Designing a minibinder for a Bradyrhizobium methyltransferase domain protein

The site on this Bradyrhizobium methyltransferase domain-containing protein mixes three kinds of chemistry: strand backbone that can accept and donate hydrogen bonds, greasy side chains that favor burial, and arginines whose positive charge needs water or a partner. An 89-residue minibinder has to accommodate them all. Every structure here is computed, and every change in binding is a model's prediction rather than a measurement.

The target sequence: MNFVRRVKRKFFRPRQVIEGYEDPELVETIFLKTINHTPQGGWPLVSAIKTVLDFGGGAGLHYKIARQQSPDIRWAVVETPAMVQRAKELATDKLMFFEDIESAAAWLGSVDLMHSNGAIQYVPDALATIRTLCSVRPTTGILLERRSVLLS

The starting binder: MEEVEYDITIIFGPAEEDKENGYKIIPVKVTINGKEYIFKFYFKIEDKKLKYKSEANEKNDEIEELAFEIAFFDSIYEELLEELLEEEE

Predicted complex (target, then binder):
Amino acid sequence: MNFVRRVKRKFFRPRQVIEGYEDPELVETIFLKTINHTPQGGWPLVSAIKTVLDFGGGAGLHYKIARQQSPDIRWAVVETPAMVQRAKELATDKLMFFEDIESAAAWLGSVDLMHSNGAIQYVPDALATIRTLCSVRPTTGILLERRSVLLS
Amino acid sequence: MEEVEYDITIIFGPAEEDKENGYKIIPVKVTINGKEYIFKFYFKIEDKKLKYKSEANEKNDEIEELAFEIAFFDSIYEELLEELLEEEE
Repeated sequence: MNFVRRVKRKFFRPRQVIEGYEDPELVETIFLKTINHTPQGGWPLVSAIKTVLDFGGGAGLHYKIARQQSPDIRWAVVETPAMVQRAKELATDKLMFFEDIESAAAWLGSVDLMHSNGAIQYVPDALATIRTLCSVRPTTGILLERRSVLLS
Repeated sequence: MEEVEYDITIIFGPAEEDKENGYKIIPVKVTINGKEYIFKFYFKIEDKKLKYKSEANEKNDEIEELAFEIAFFDSIYEELLEELLEEEE
């Protein structure tokens, strides 16, 4: 089995539901880190991007950074029910939280950018999730993952 | 056993159009630990069938399969499904 085949199988195979992201203490920790974050540096966005669907975006950390350069950007975060419940007090006409991808896409109207940083590695079926994300037909997508793979 | 970290980035779109030949073109770039795999997928529907071709900077069947799925589902899947499910009224 070559390296690339192992990477696909290791990173995109179904996994069990990750209960830690519904843990109230973890949710609160993520929330507090987000509201206390002082943005440093910039978001490498093209000025033409007006709508972002942020899969697994927590309490909106990347929106907080992106709005410094694109103040009119509309940002829909897709997260777990526990995170949505905690972060919904941060919602505005530009930032909103949803429990499912289709609701987020409907709120945006059209999705200029599909963004996910570090969340797909924790879903039960990464490929099914990617297919669902693509089904809302984003103009452009950026998916970033960091994975630990055991070599045997 | 040794644990090894991998950074994987997937960038896809925006779709382009080859109006002369009727193809929708989807660029996909998959980067694994700094190594870039760059694809373009060409799709069109003819006679209720998907016609496609691809370009890649380096041959890699497994990464190309992933990139193809992203490009296919992002661009032409729903159109193909509608074409196949079309019925006479």

At the start, the binder's first strand pairs with the target's strand around G141, L143 and E145, while its first helix lies against the target's I130, R131 and C134. Each design mutates the best binder so far, the incumbent.

Once F12->M is made, the binder is predicted to grip far more loosely than the starting design. The binder's F12 sits on the first strand, hydrogen bonding through its backbone to the target's G141 and packing against G141 and P138. With methionine, the model finds no reliable arrangement of the complex. A flexible chain may be a poor substitute for a broad, rigid ring here.

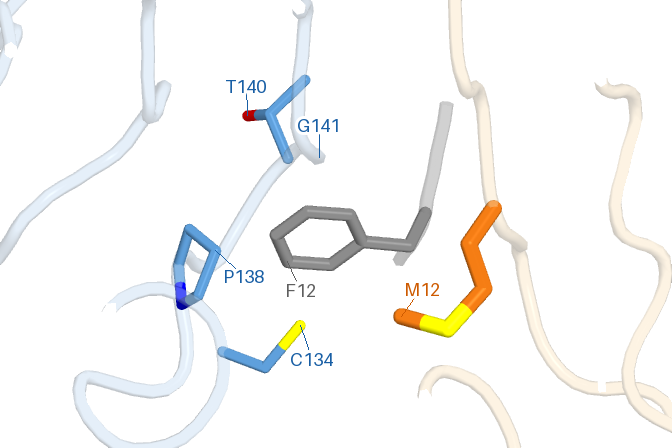
F12->M near the target's C134, P138, T140 and G141, with the old side chain gray, the new one orange and target residues blue. Dashes in these pictures mark polar contacts in a single prediction; some don't hold up in repeat predictions, and the text doesn't count them.

For E2->P/Y6->R/A15->R/I63->F, predicted binding is much weaker than the incumbent's. In the binder's opening loop, E2 makes a backbone hydrogen bond with the target's L151, and Y6 lies against the target's F11 and V149. A15 only grazes the target's T139, and I63, on the first helix, has no consistent contact. Proline removes a backbone donor and the new arginines approach a positive surface, but without a dependable model of the complex no single mutation can be blamed.

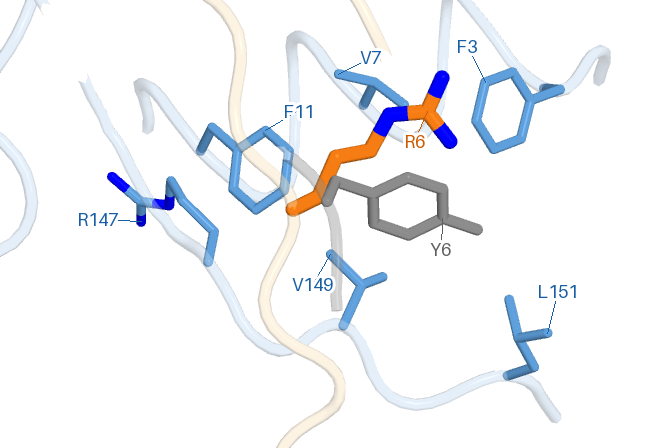
Y6->R, overlaid on the earlier pose, with the target's F3, V7, F11, R147, V149 and L151.

Against the incumbent, I11->V likely ties on predicted binding. Both side chains at this strand position rest on the target's I142, so the extra carbon of isoleucine seems to matter little. The starting design stays.

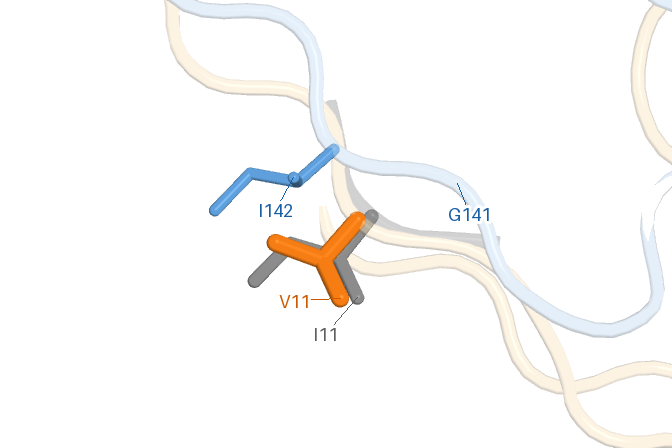
I11->V beside the target's G141 and I142.

With E69->K, the binder is expected to hold the target more tightly. The glutamate, on the first helix, forms a salt bridge with the target's R131, whereas the lysine lies against the target's L127. Elsewhere, the binder's T9 gains contact with I142 and its F73 with C134, while its I70 leaves I130 and its S75 loses a hydrogen bond to R137. Lysine's hydrocarbon stem suits a leucine neighbor, and the rearranged packing may outweigh the lost charge pair. This design becomes the incumbent.

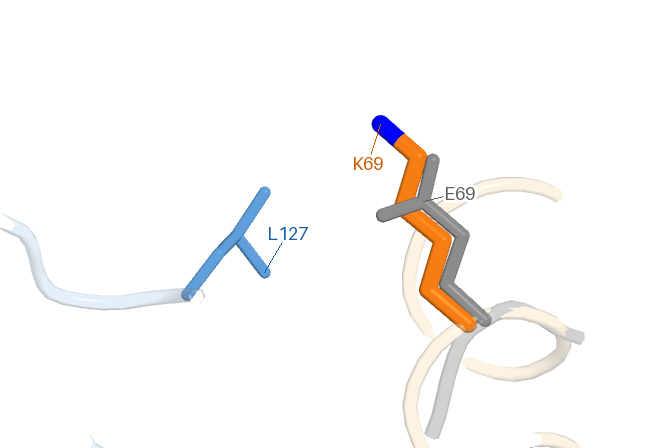
E69->K beside the target's L127, with the old binder overlaid on the new pose.

The E2->F variant has weaker predicted binding than the incumbent. Phenylalanine keeps the loop's backbone bond to the target's L151 and adds side-chain contact with it. The binder's F73 also reaches L127, while its F12 loses P138. These contacts do not clearly explain the decline, and E2 stays.

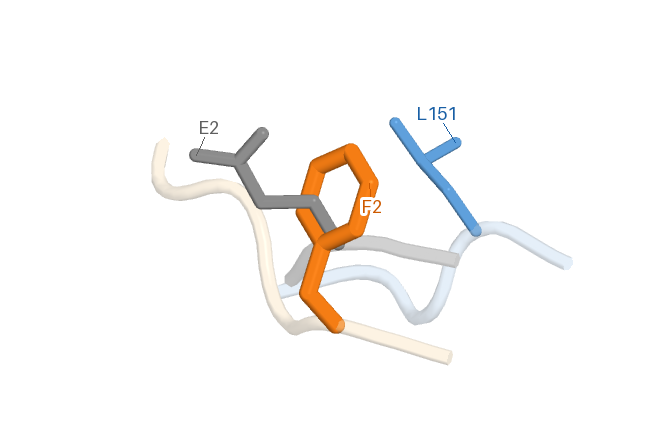
E2->F next to the target's L151.

In the prediction, D7->N/I8->F/I10->V/A15->V loses by a wide margin. On the binder's first strand, D7 forms a salt bridge with the target's R146, while I8 and I10 make backbone bonds with E145 and L143. A15 again only brushes T139. The variant has no credible docked position. Neutralizing the aspartate and resizing side chains along the paired strand could each contribute.

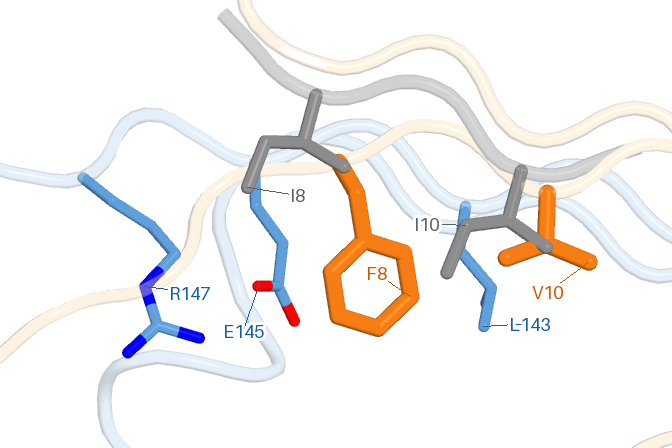
I8->F and I10->V, overlaid on the earlier pose, with the target's L143, E145 and R147.

When F12->M is made on the binder carrying K69, the modelled grip becomes far looser. In this incumbent, the ring touches the target's M114 and C134 as well as P138 and G141. Methionine again leaves the complex unresolved, which suggests that being hydrophobic is not enough for this pocket.

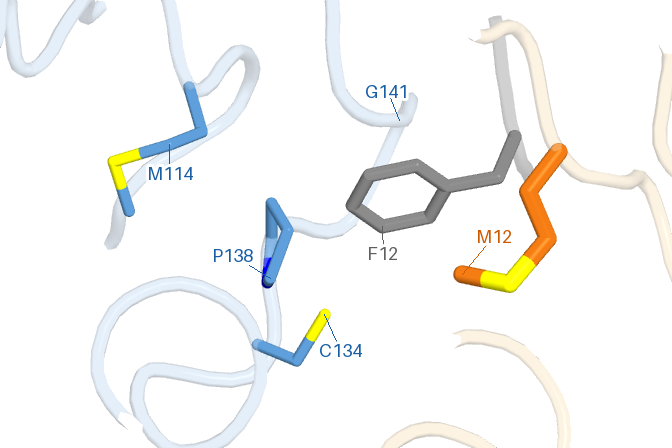
F12->M among the target's M114, C134, P138 and G141.

Predicted binding for F73->E is much weaker than the incumbent's. From the first helix, F73 leans on the target's R131 and C134. Glutamate might seem a natural partner for that arginine, yet no convincing complex emerges. The position probably needs a nonpolar side chain to cover the cysteine and the arginine's stem, where a charge would be costly to bury.

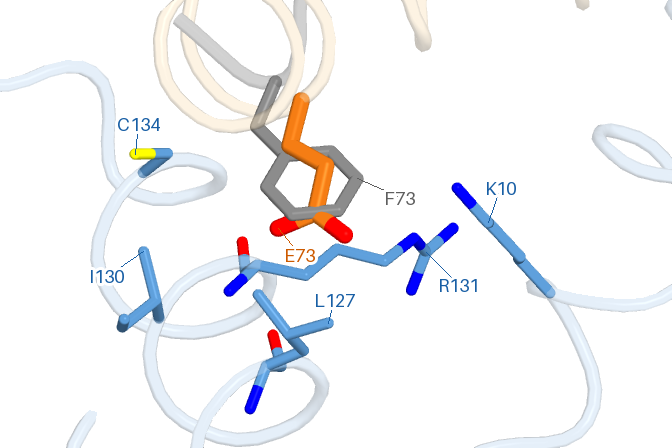
F73->E, overlaid on the earlier pose, with the target's K10, L127, I130, R131 and C134.

Against the incumbent, I76->Y likely wins on predicted binding. In the loop between the binder's helices, isoleucine makes no lasting contact, but tyrosine reaches the target's R137. Aromatic rings pack well against arginine, which plausibly explains the gain. The binder's F73 also picks up L127, and its F12 lets go of P138. Y76 joins K69 in the new incumbent.

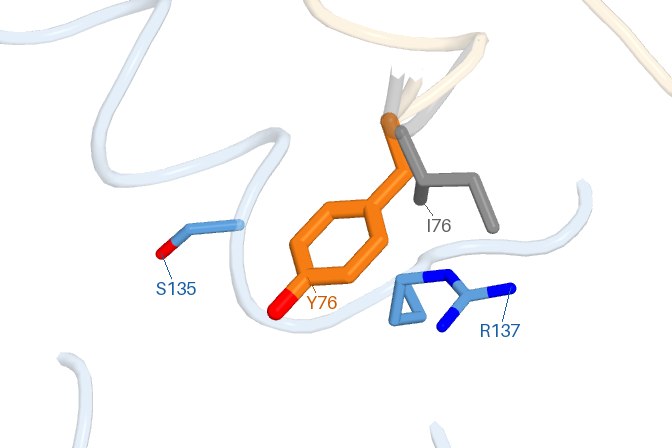
I76->Y near the target's S135 and R137, with the old binder overlaid on the new pose.

Once E3->N/Y6->W/T9->N/L66->I is made, the binder is expected to grip far more loosely. In the incumbent's opening loop, E3 touches the target's S148 and L150, and Y6 its F3, V7 and V149. The binder's T9 lies on I142 and L144, and its helical L66 on the target's F12. The model cannot place the variant with confidence. Polar asparagine may suit the greasy neighbors of position 9 poorly, but the mutations cannot be separated.

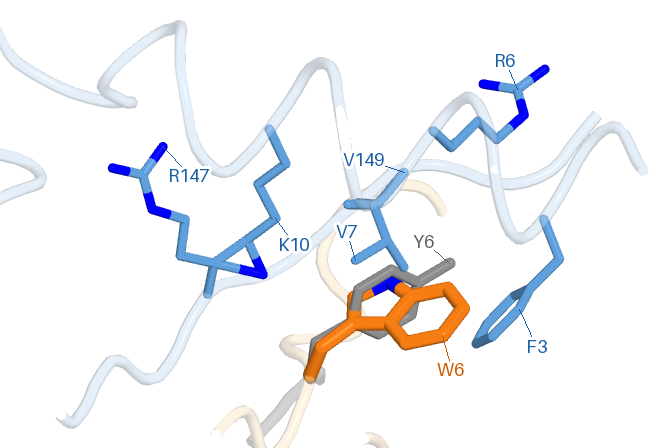
Y6->W, overlaid on the earlier pose, with the target's F3, R6, V7, K10, R147 and V149.

The F12->W variant is predicted to bind on par with the incumbent. Tryptophan keeps the backbone bond to the target's G141 and the packing on M114, C134 and G141, and extends to I142 and L143. Meanwhile the binder's F73 loses L127. The pocket apparently accepts a larger ring without rewarding it, so the incumbent stands.

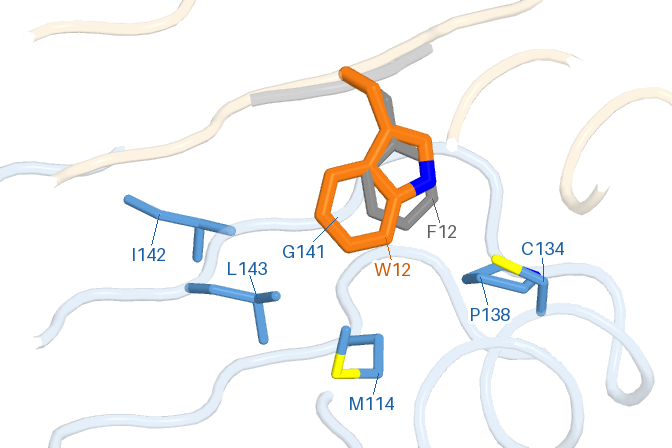
F12->W among the target's M114, C134, P138, G141, I142 and L143.

M1->E/Y6->D/F12->W/F73->M likely beats the incumbent on predicted binding. The binder's M1 only skims the target's L151 and S152, and E1 has no regular partner. D6 gives up tyrosine's packing on F3, V7 and V149 but keeps the backbone bond to R147. W12 again extends to I142 and L143, and M73 covers the same L127, I130, R131 and C134 as phenylalanine.

The binder also shifts on the target. Its E5 now packs against and hydrogen bonds with S148, while its E2 and E3 lose their hold on L151, S148 and L150. Added negative charge may suit this arginine-rich surface, but no one mutation earns the credit, and F12->W alone only ties. All four carry forward.

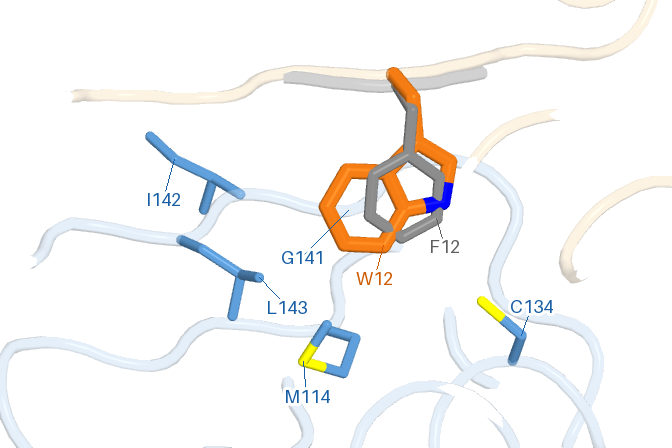
F12->W with the target's M114, C134, G141, I142 and L143, the old binder overlaid on the new pose.

With I8->F/E62->D/L66->N/E78->W, the computed grip is far looser. In the shifted incumbent, the binder's I8 pairs with the target's E145 and nestles against R147 and L151. On the first helix, E62 forms a salt bridge with R147 and hydrogen bonds with S152, and L66 covers L150 and L151. On the second, E78 pairs with R131. No trustworthy complex remains, perhaps because hydrophobic packing and charge pairs are disturbed together.

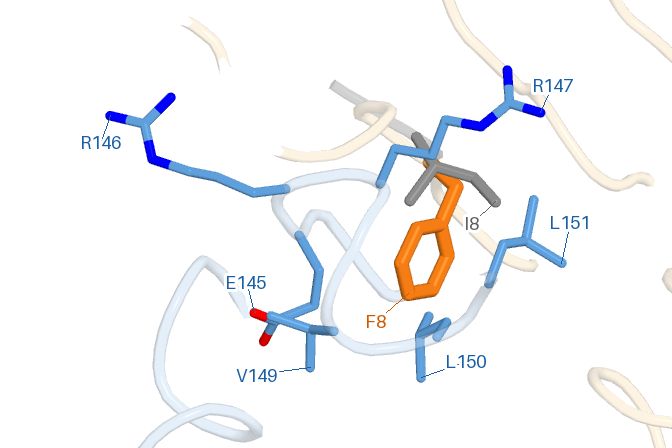
I8->F, overlaid on the earlier pose, with the target's E145, R146, R147, V149, L150 and L151.

For E86->F, predicted binding is level with the incumbent's. The glutamate, on the second helix, forms a salt bridge with the target's R5, while phenylalanine finds no steady partner. The binder's E79 also loses its bridge to R13. These pairs seem to contribute little, possibly because water competes for them. E86 stays.

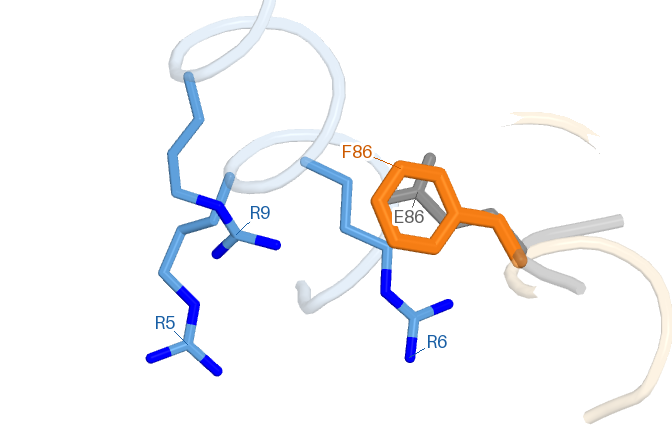
E86->F near the target's R5, R6 and R9.

Against the incumbent, E79->K is a likely tie in the prediction. Reversing this charge on the second helix removes salt bridges to the target's R9 and R13, and lysine makes no lasting contact. These bridges too look dispensable, though the mutation is not kept.

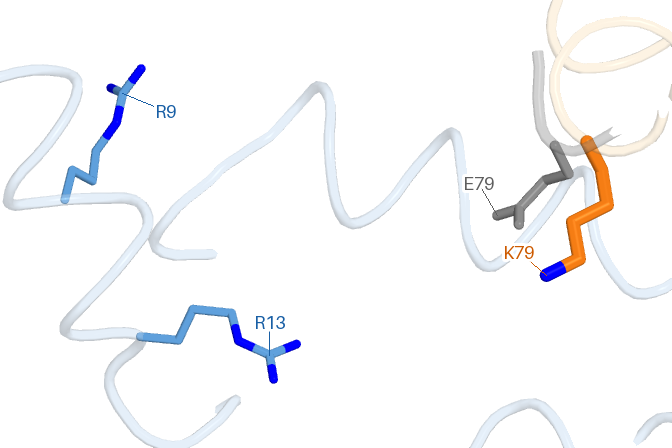
E79->K near the target's R9 and R13.

Once E87->L is made, the binder is expected to grip about as tightly as the incumbent. Neither residue, near the end of the second helix, engages the target consistently. The binder's Y76 gains hydrogen bonds to the backbone of C134 and R137, but with no clear benefit, and the incumbent stays.

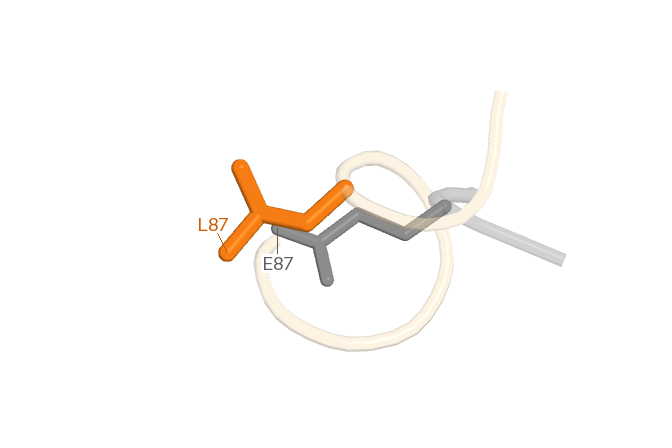
E87->L, with the old binder overlaid on the new pose and no target residue close enough to draw.

The P14->E/L66->Y/E78->D/E83->D variant has much weaker predicted binding. The binder's P14, just past the first strand, rests on the target's T139. L66 covers L150 and L151, E78 pairs with R131, and E83 lightly touches R5 and R9. The model settles on no reliable complex. Tyrosine could crowd the leucines, and aspartate has less reach and lower helix propensity than glutamate, but the cause is not isolated.

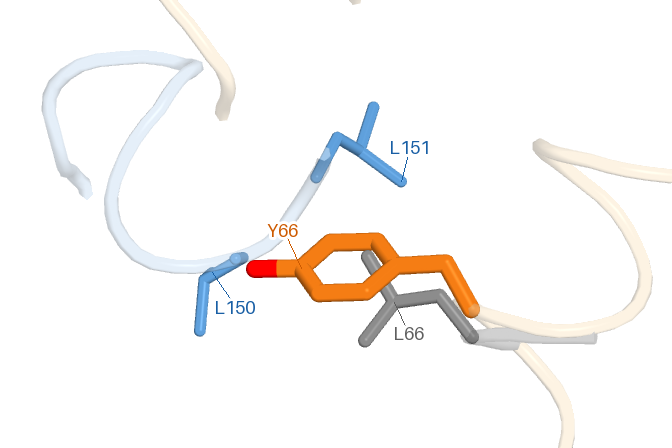
L66->Y, overlaid on the earlier pose, with the target's L150 and L151.

The best design overall carries M1->E/Y6->D/F12->W/E69->K/F73->M/I76->Y. It has a confidently modelled interface and is predicted to bind far better than the starting design.

Its sequence: EEEVEDDITIIWGPAEEDKENGYKIIPVKVTINGKEYIFKFYFKIEDKKLKYKSEANEKNDEIEELAFKIAFMDSYYEELLEELLEEEE

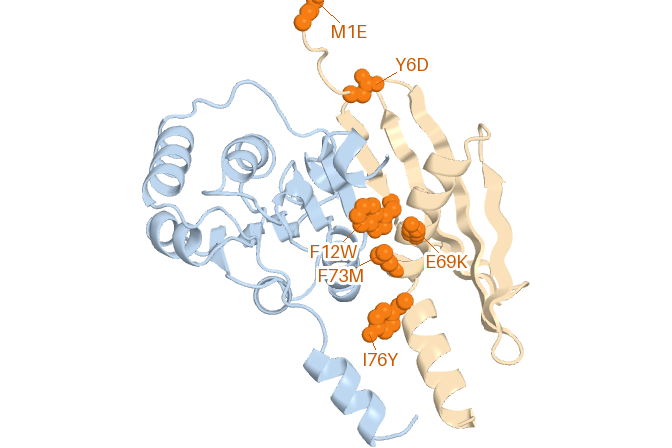
The final complex, with the target pale blue, the binder pale orange and side chains that differ from the start as orange spheres.

The predictions favor a binder whose positions 6, 8, 10 and 12 pair through their backbone with the target's R147, E145, L143 and G141. Position 12 wants an aromatic ring, phenylalanine or tryptophan, by the target's M114 and C134, while position 11 takes isoleucine or valine. Position 73 favors a nonpolar side chain, phenylalanine or methionine, over the target's helix from L127 to C134. Lysine is preferred to glutamate at 69, and tyrosine at 76 adds packing against the target's R137.

The predictions argue against methionine at 12, glutamate at 73 and phenylalanine at 2. The binder's I8, E62, L66 and E78 are sensible to keep, though they are only ever changed in groups. Despite the target's many arginines, the salt bridges from binder positions 79 and 86 can each go at little predicted cost, so strand pairing and well-fitted packing appear to deserve attention first.